Mutating a nanobody against a bacterial anti-sigma factor antagonist

The target is a bacterial anti-sigma factor antagonist: MAVFQYSSTKHGGVTVIHIGGSLDAETSPKFDSKIKGEIDKGARKIVCNMAHLDYIASAGLGVLIAANDILSKQGGEIRLSAMNEKIKKIFKLLGFIRLFKLFESDQKAIDSFKGL

The starting nanobody, numbered sequentially like the target: QVQLVETGGGLVQAGGSLRLSCAASGNISGIATIGWFRQAPGKQRELVAAIILGGVLNYADSVKGRFTISRDNTKGSVYLQMNSLKPEDTAVYYCAAKELLPENKVIEYWGRGTQVTVSS

In silico complex, binder last:
């Protein structure tokens, strides 16, 4: 049973989220609640690791876009890491690749926030 | 199934303006991206402007500040206002819509295109 998996850790001023499994219409509300909870607790610089994400539907993409919009108004941002080639192709085909900064690893994404 | 029909192309002098229209019909509820692509002779098709997930605007760098994409929510029509046209904007302009289906499958819908020619 491939359910949505979510975990988060802090690395200095950066919140690192790992997501896995499937983001669809049924699981996206849980992702929305979790990431908004991080923002409510003060997260501003977020790395979202997507290495184990098998599937993403429009609802899941919408959660990422909405969270990034909220963060931008608070001086923050979501940056993506470790996107597998299957998900990256979807992002390219739909035009999402230009909306986010993409990094090969969590550490590179974390380091990218040092100038902020 | 989605059908797309472009109108508004033509011949215009450099510095001029054109407004392209794309009438979308059929079941558009699942469309994740809708917008405009263009292809000049001998070149690859490239993004011009798109609306993503009902509101996020994405423009090619070469058209930022000159082109504006918009949507009539009541009609489902998508428009491209093209100002300060340059000869390099000469191309066939296509309306395209992209639907994300289960299992990471993307279906693309394309209009037949409309010619835009910008004379110097």
């Amino acid at each position: 049973m491939a359910v949505f998996q979510y975990s988060s850790t802090k690395h200095g001023g950066v919140t690192v989220i790992h997501i896995g499994g499937s983001l669809d219409a049924e699981t996206s509300p849980k992702f929305d609640s979790k990431i908004k909870g991080e923002i409510d607790k003060g997260a501003r610089k977020i790395v979202c690791n997507m290495a184990h994400l098998d599937y993403i539907a429009s609802a899941g993409l919408g959660v990422l876009i909405a969270a990034n919009d909220i963060l931008s108004k608070q001086g923050g941002e979501i940056r993506l890491s470790a996107m597998n080639e299957k998900i990256k192709k979807i992002f390219k085909l739909l035009g999402f690749i230009r909306l986010f900064k993409l990094f090969e690893s969590d550490q590179k994404a974390i380091d990218s926030f040092k100038g902020l | 199934q989605v059908q797309l029909v472009e109108t508004g192309g033509g011949l215009v002098q450099a510095g001029g303006s054109l407004r392209l229209s794309c009438a979308a019909s059929g079941n558009i509820s699942g469309i994740a991206t809708i917008g405009w692509f263009r292809q000049a002779p001998g070149k690859q098709r490239e993004l011009v402007a798109a609306i993503i997930l009902g509101g996020v605007l994405n423009y090619a760098d070469s058209v930022k500040g000159r082109f504006t994409i918009s949507r009539d929510n009541t009609k489902g029509s998508v428009y491209l206002q093209m100002n300060s046209l340059k000869p390099e904007d000469t191309a066939v302009y296509y309306c395209a819509a992209k639907e994300l289906l289960p299992e990471n499958k993307v279906i693309e819908y394309w209009g037949r295109g409309t010619q835009v020619t910008v004379s110097s």

All structures and binding outcomes here are computed predictions, not measurements.

The first variant carries N104D in the nanobody's CDR3, and predicted affinity falls. Neither it nor the starting design settles into a reliable pose, so there are no contacts to explain the drop. The starting sequence remains the working design.

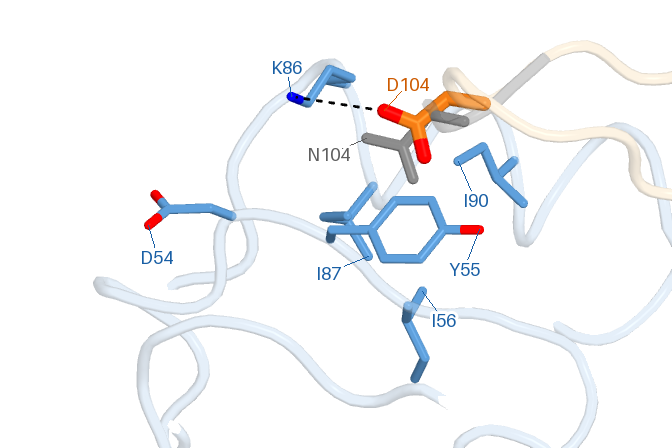
N104D near target residues Y55, I56, K86 and I90, with the old side chain in gray, the new one in orange and the target's residues in blue. These views use one predicted model apiece and draw its polar contacts as dashes; a bond that most other predictions lack is treated as absent in the text.

Next door in CDR3, E103T raises predicted affinity sharply, and the nanobody now takes up a defined pose. T103 itself makes no consistent contact with the target, so the benefit may be indirect: losing a negative charge, or gaining a short branched side chain, could favor a loop shape that fits. E103T joins the working design.

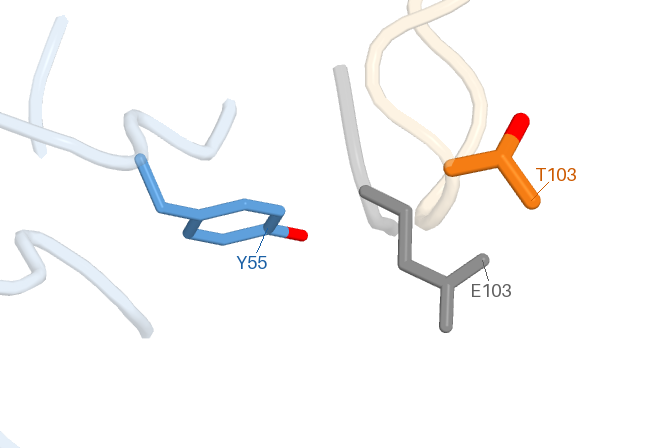
E103T beside the target's Y55.

With Y59F in CDR2, predicted affinity holds steady. Tyrosine only grazes the target's R98, and phenylalanine does the same, which suggests the hydroxyl contributes little. The working design keeps Y59.

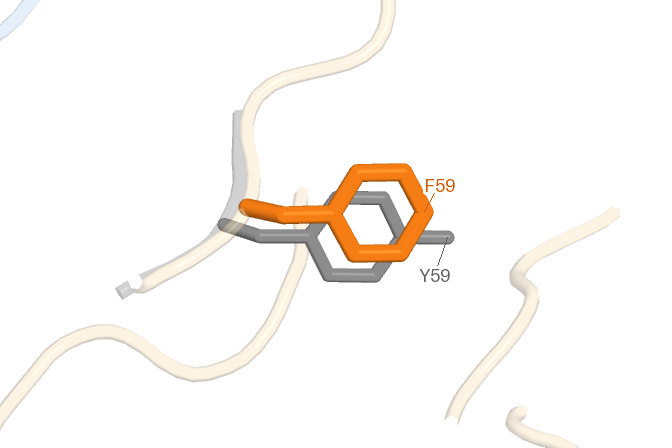
Y59F, with no target residue close enough to be drawn.

L53F, also in CDR2, lowers predicted affinity. Leucine nestles against the target's S58, L61, G62, I65 and F96, while phenylalanine keeps only G62. Both are hydrophobic, so the likely problem is shape: a rigid, flat ring cannot follow this helical surface as leucine does. L53 stays.

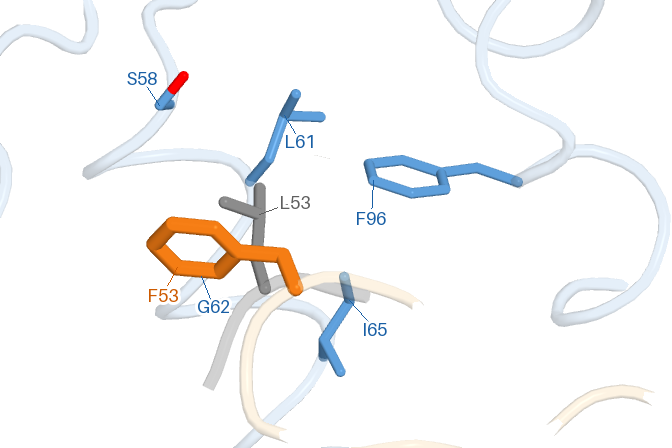
L53F among target residues S58, L61, G62, I65 and F96.

Predicted affinity falls steeply with L100V in CDR3. The leucine lies against a nonpolar patch formed by the target's A57, I90 and L94, and with valine the model no longer finds a convincing pose. Valine is shorter and branches closer to the backbone, so it may fail to fill that space. The mutation is dropped.

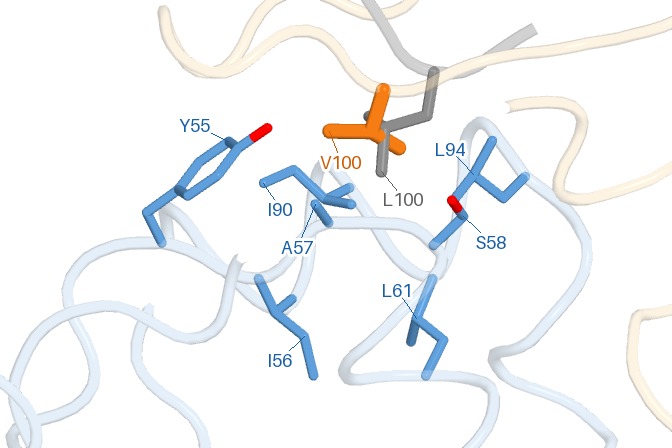
L100V with target residues including A57, I90 and L94.

Back in CDR2, Y59Q leaves predicted affinity about where it was. The light touch on the target's R98 becomes a hydrogen bond from the nanobody's backbone, which needs no particular side chain. Neither the ring nor the hydroxyl seems important here, and with nothing gained, Y59 remains.

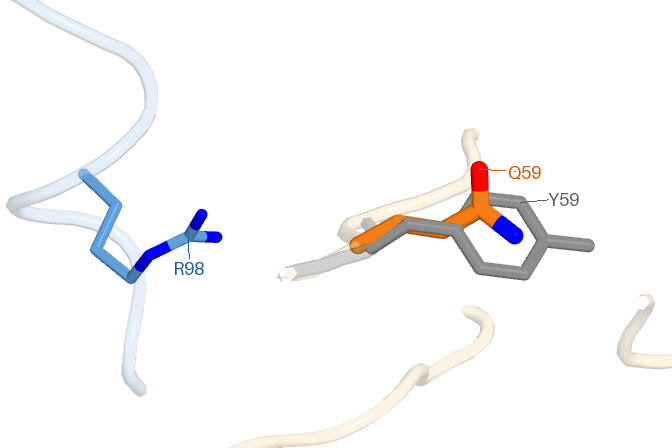
Y59Q beside the target's R98.

P102W in CDR3 also makes no real difference to predicted affinity. Proline and tryptophan both hydrogen bond to the target's Y55 through their backbone, and the large indole adds no contact. The working design keeps proline.

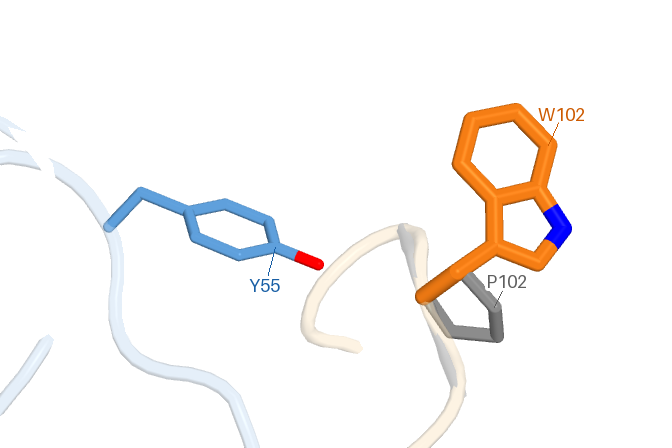
P102W next to the target's Y55.

N104G brings a large fall in predicted affinity. In the working design, this CDR3 asparagine rests against the target's Y55, K86 and I90 and hydrogen bonds to the backbone of I56. Glycine merely brushes Y55 and I90, and the nanobody's I52 also loses the target's I65.

The asparagine amide can donate a hydrogen bond, which neither a missing side chain nor aspartate's carboxylate can replace. That may also account for N104D, although it was tried before there was a reliable pose. N104 is retained.

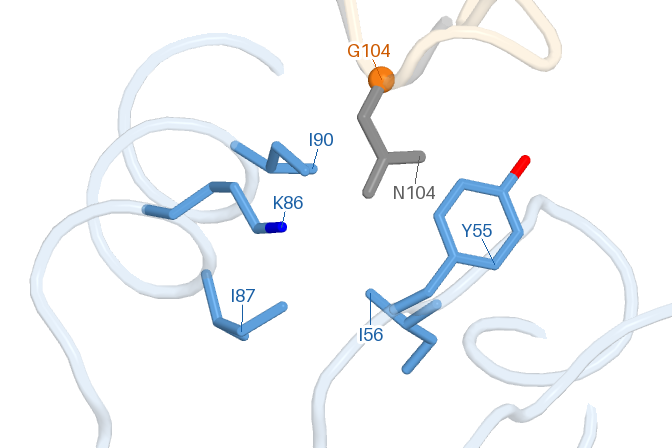
N104G with target residues Y55, I56, K86, I87 and I90.

Further along CDR3, V106L cuts predicted affinity heavily. Valine sits against I90, L93 and L94 on a target helix, whereas the leucine variant has no dependable pose. The chemistry is still hydrophobic, so the extra length probably crowds a close fit. V106 stays.

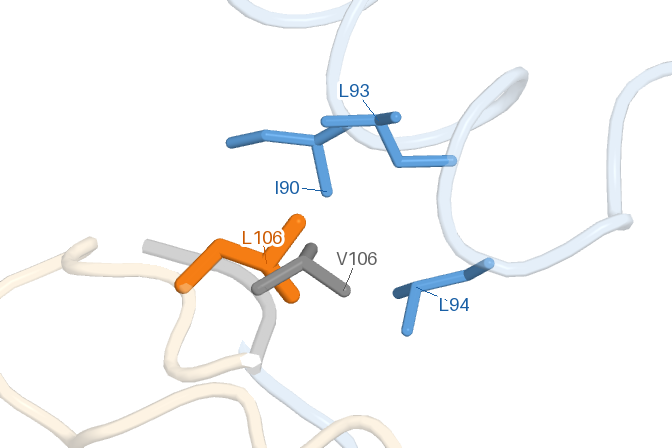
V106L facing the target's I90, L93 and L94.

L100A sends predicted affinity far down. The pose becomes uncertain, as it did with valine, and a lone methyl group is unlikely to replace leucine's packing against the target's A57, I90 and L94. The working design keeps L100.

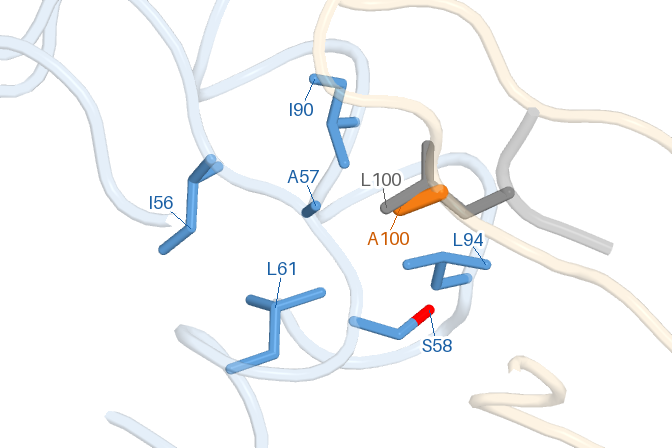
L100A with target residues including A57, I90 and L94.

With P102V, predicted affinity is essentially unchanged. The backbone hydrogen bond to the target's Y55 survives again, so the main chain seems to do the work at this position. In CDR2, N58 picks up the target's R98, while I52 loses I65 and L53 loses G62, with no net effect. The mutation is not kept.

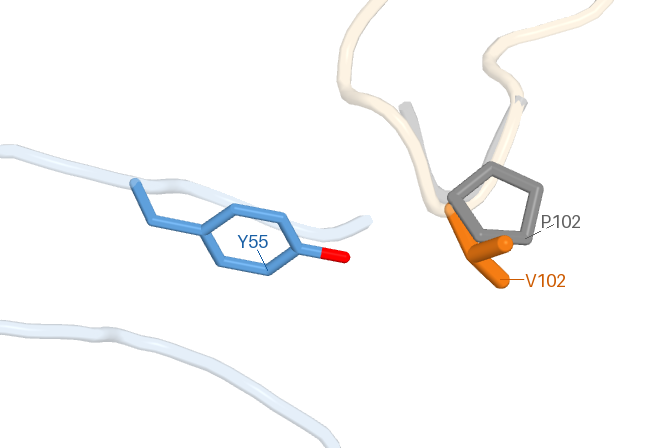
P102V next to the target's Y55.

The CDR2 mutation N58R leaves predicted affinity level. Like asparagine, arginine hydrogen bonds to the backbone of the target's G95 and leans on L99. Elsewhere, the nanobody's T33 loses its hydrogen bond to the L94 backbone, L53 loses G62 and V106 loses I90. The contacts do not explain why these losses cost so little. N58 stays.

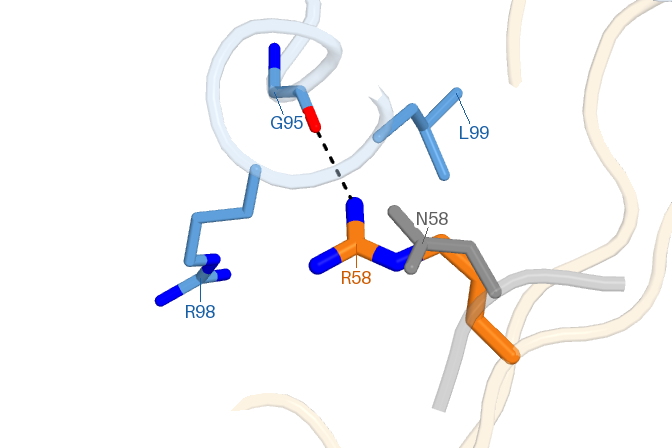
N58R near the target's G95, R98 and L99.

Predicted affinity drops sharply with K98Y in the nanobody's CDR3. Lysine lays its long chain against the target's L94 and hydrogen bonds to the backbone of L93. Tyrosine simply rests on L93, probably too stiff and bulky to do both of lysine's jobs.

The rest of the interface shifts too. The nanobody's T33, V56 and N58 gain contacts with the target's L94, L99 and R98, respectively, but I52 and L53 both leave I65, and L53 also leaves G62. The working design keeps K98.

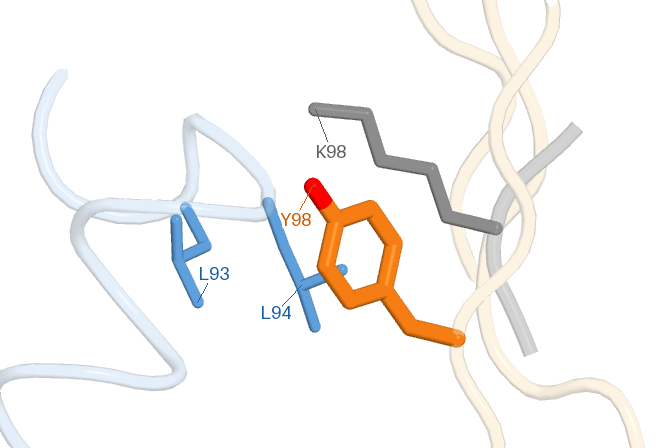
K98Y against the target's L93 and L94.

V56L in CDR2 lowers predicted affinity. Leucine keeps valine's contact with the target's I65 and also reaches L99, but the nanobody's I52 loses I65, and L53 loses S58 and G62. The longer side chain may gain its contact by pushing its neighbors out of place, and it is not carried forward.

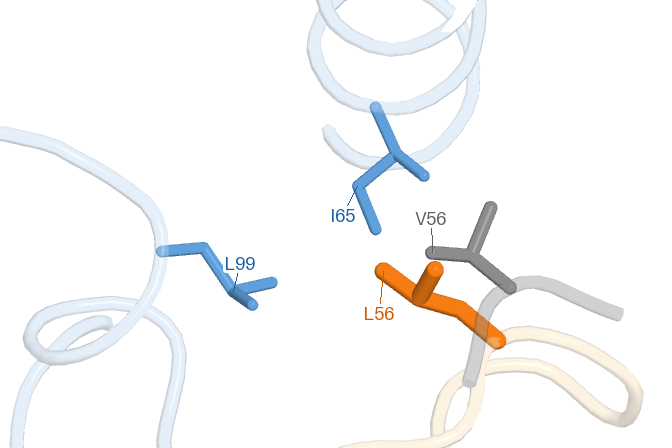
V56L with the target's I65 and L99.

L100M produces a large drop in predicted affinity, with no trustworthy pose. Methionine is hydrophobic and close to leucine in size, but unbranched and more flexible. Taken with valine and alanine, this suggests the patch at the target's A57, I90 and L94 needs leucine's particular shape. L100 stays.

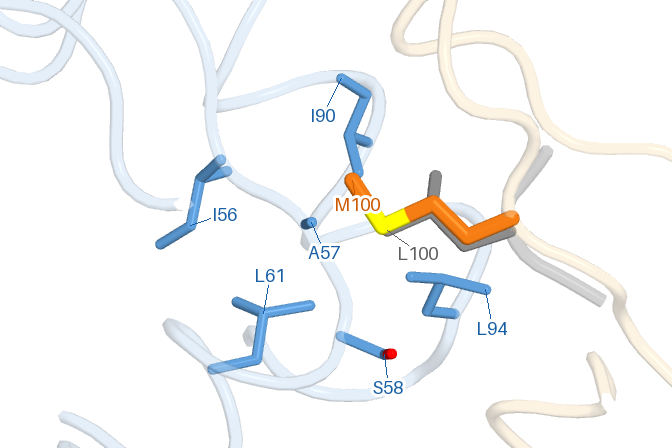
L100M with target residues including A57, I90 and L94.

With N58D in CDR2, predicted affinity rises. Aspartate gives up the hydrogen bond to the backbone of the target's G95, stays against L99 and forms a salt bridge with R98. That charge pairing is the likely source of the gain. Arginine at this position was tolerated, so a negative charge looks like a bonus rather than a requirement. N58D enters the working design alongside E103T.

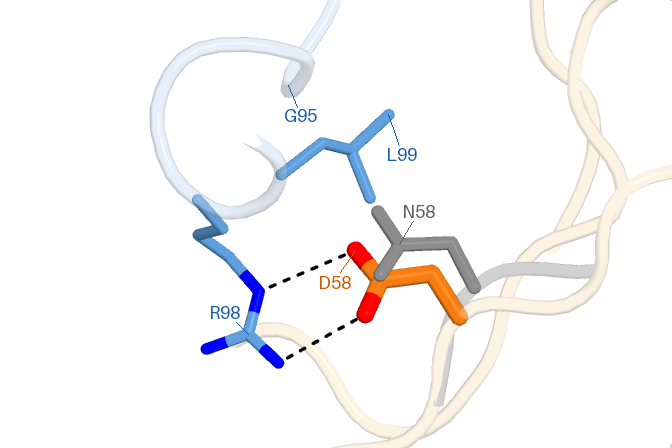
N58D near the target's G95, R98 and L99.

I52L, in the same loop, barely moves predicted affinity. Isoleucine touches the target's I65, F96 and L99, and leucine keeps F96 and L99. This spot seems to accept either branching pattern, even without the I65 contact. The working design stays with I52.

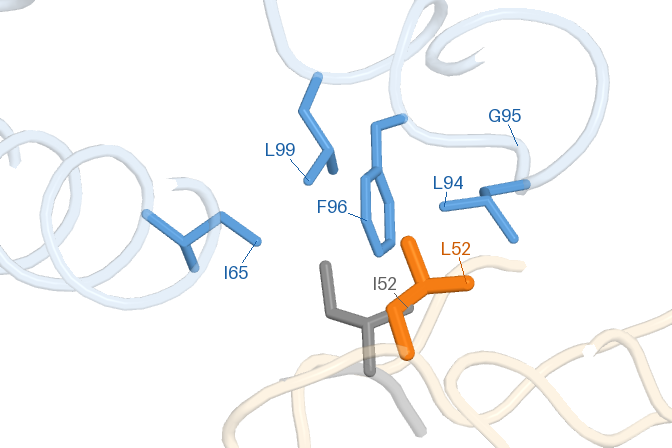
I52L with target residues including I65, F96 and L99.

In CDR1, T33I raises predicted affinity. Threonine hydrogen bonds to the backbone of the target's L94, while isoleucine only skims that residue, so the contacts do not explain the gain. A nonpolar side chain may simply sit more comfortably near the target's L94 and F96. T33I is added to the working design.

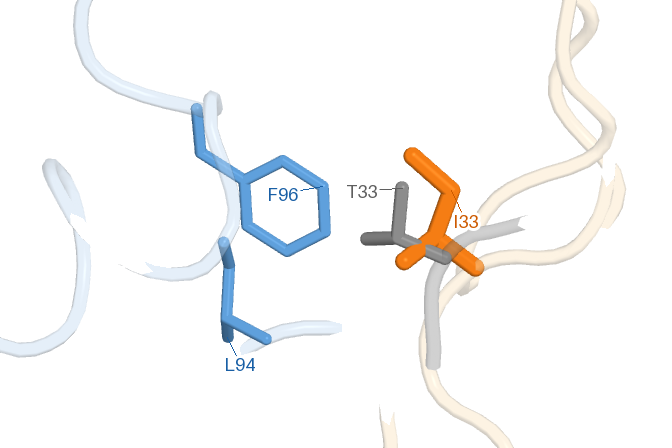
T33I near the target's L94 and F96.

Predicted affinity falls with V106A in CDR3. Valine now lies against the target's L93 and L94, and alanine hardly reaches L93. The nanobody's I33 gains F96, but K98 loses L94, L100 loses A57 and N104 loses its hydrogen bond to the I56 backbone. With leucine apparently too long and alanine too short, valine seems the size that holds this loop in place, and it stays.

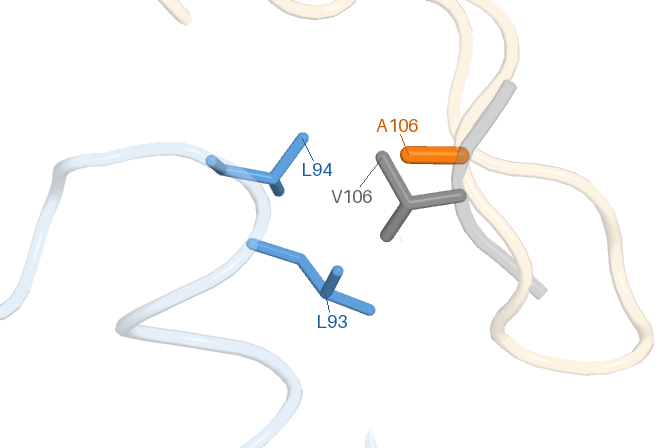
V106A facing the target's L93 and L94.

The best design overall carries T33I, N58D and E103T. Its predicted affinity is far above that of the start, and its interface is modelled with confidence.

Its sequence is: QVQLVETGGGLVQAGGSLRLSCAASGNISGIAIIGWFRQAPGKQRELVAAIILGGVLDYADSVKGRFTISRDNTKGSVYLQMNSLKPEDTAVYYCAAKELLPTNKVIEYWGRGTQVTVSS

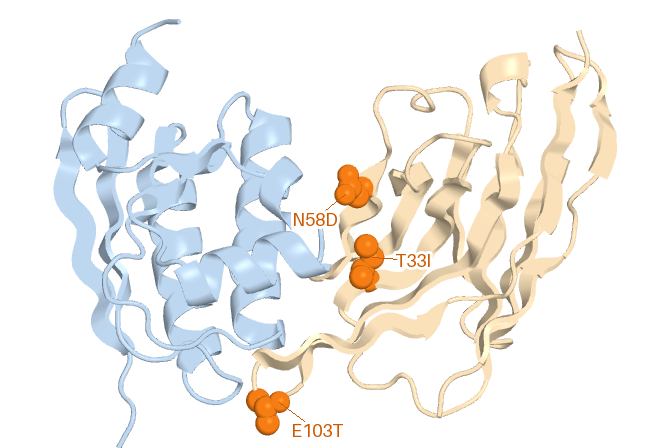
The whole final complex, with the target in pale blue, the nanobody in pale orange and the side chains that differ from the start as orange spheres.

For this target, the predictions favor closely fitted aliphatic side chains on a largely hydrophobic, helical surface. In CDR3, that means leucine at 100 against the target's A57 and I90, and valine at 106 against L93 and L94. In CDR2, it means leucine at 53 against the target's S58, L61 and F96, valine at 56 against I65 and D69, and isoleucine or leucine at 52 against F96. The nanobody's A32 and framework L47 add packing on the target's L94 and R98, respectively.

The favored polar residues each have a specific partner: asparagine at 104 for the target's I56 backbone, lysine at 98 for the L93 backbone, and aspartate at 58 for the charge of R98. Threonine at 103 and isoleucine at 33 are also preferred, though direct contacts explain neither. Nanobody positions 59 and 102 bond through their backbones and tolerate varied side chains.

The predictions argue against aromatic rings at nanobody positions 53 and 98, a longer side chain at 56, and growing or shrinking 106. They also disfavor glutamate at 103, aspartate or glycine at 104, and every replacement tried for L100. At the closely packed positions, being hydrophobic appears not to be enough unless the size and branching also fit.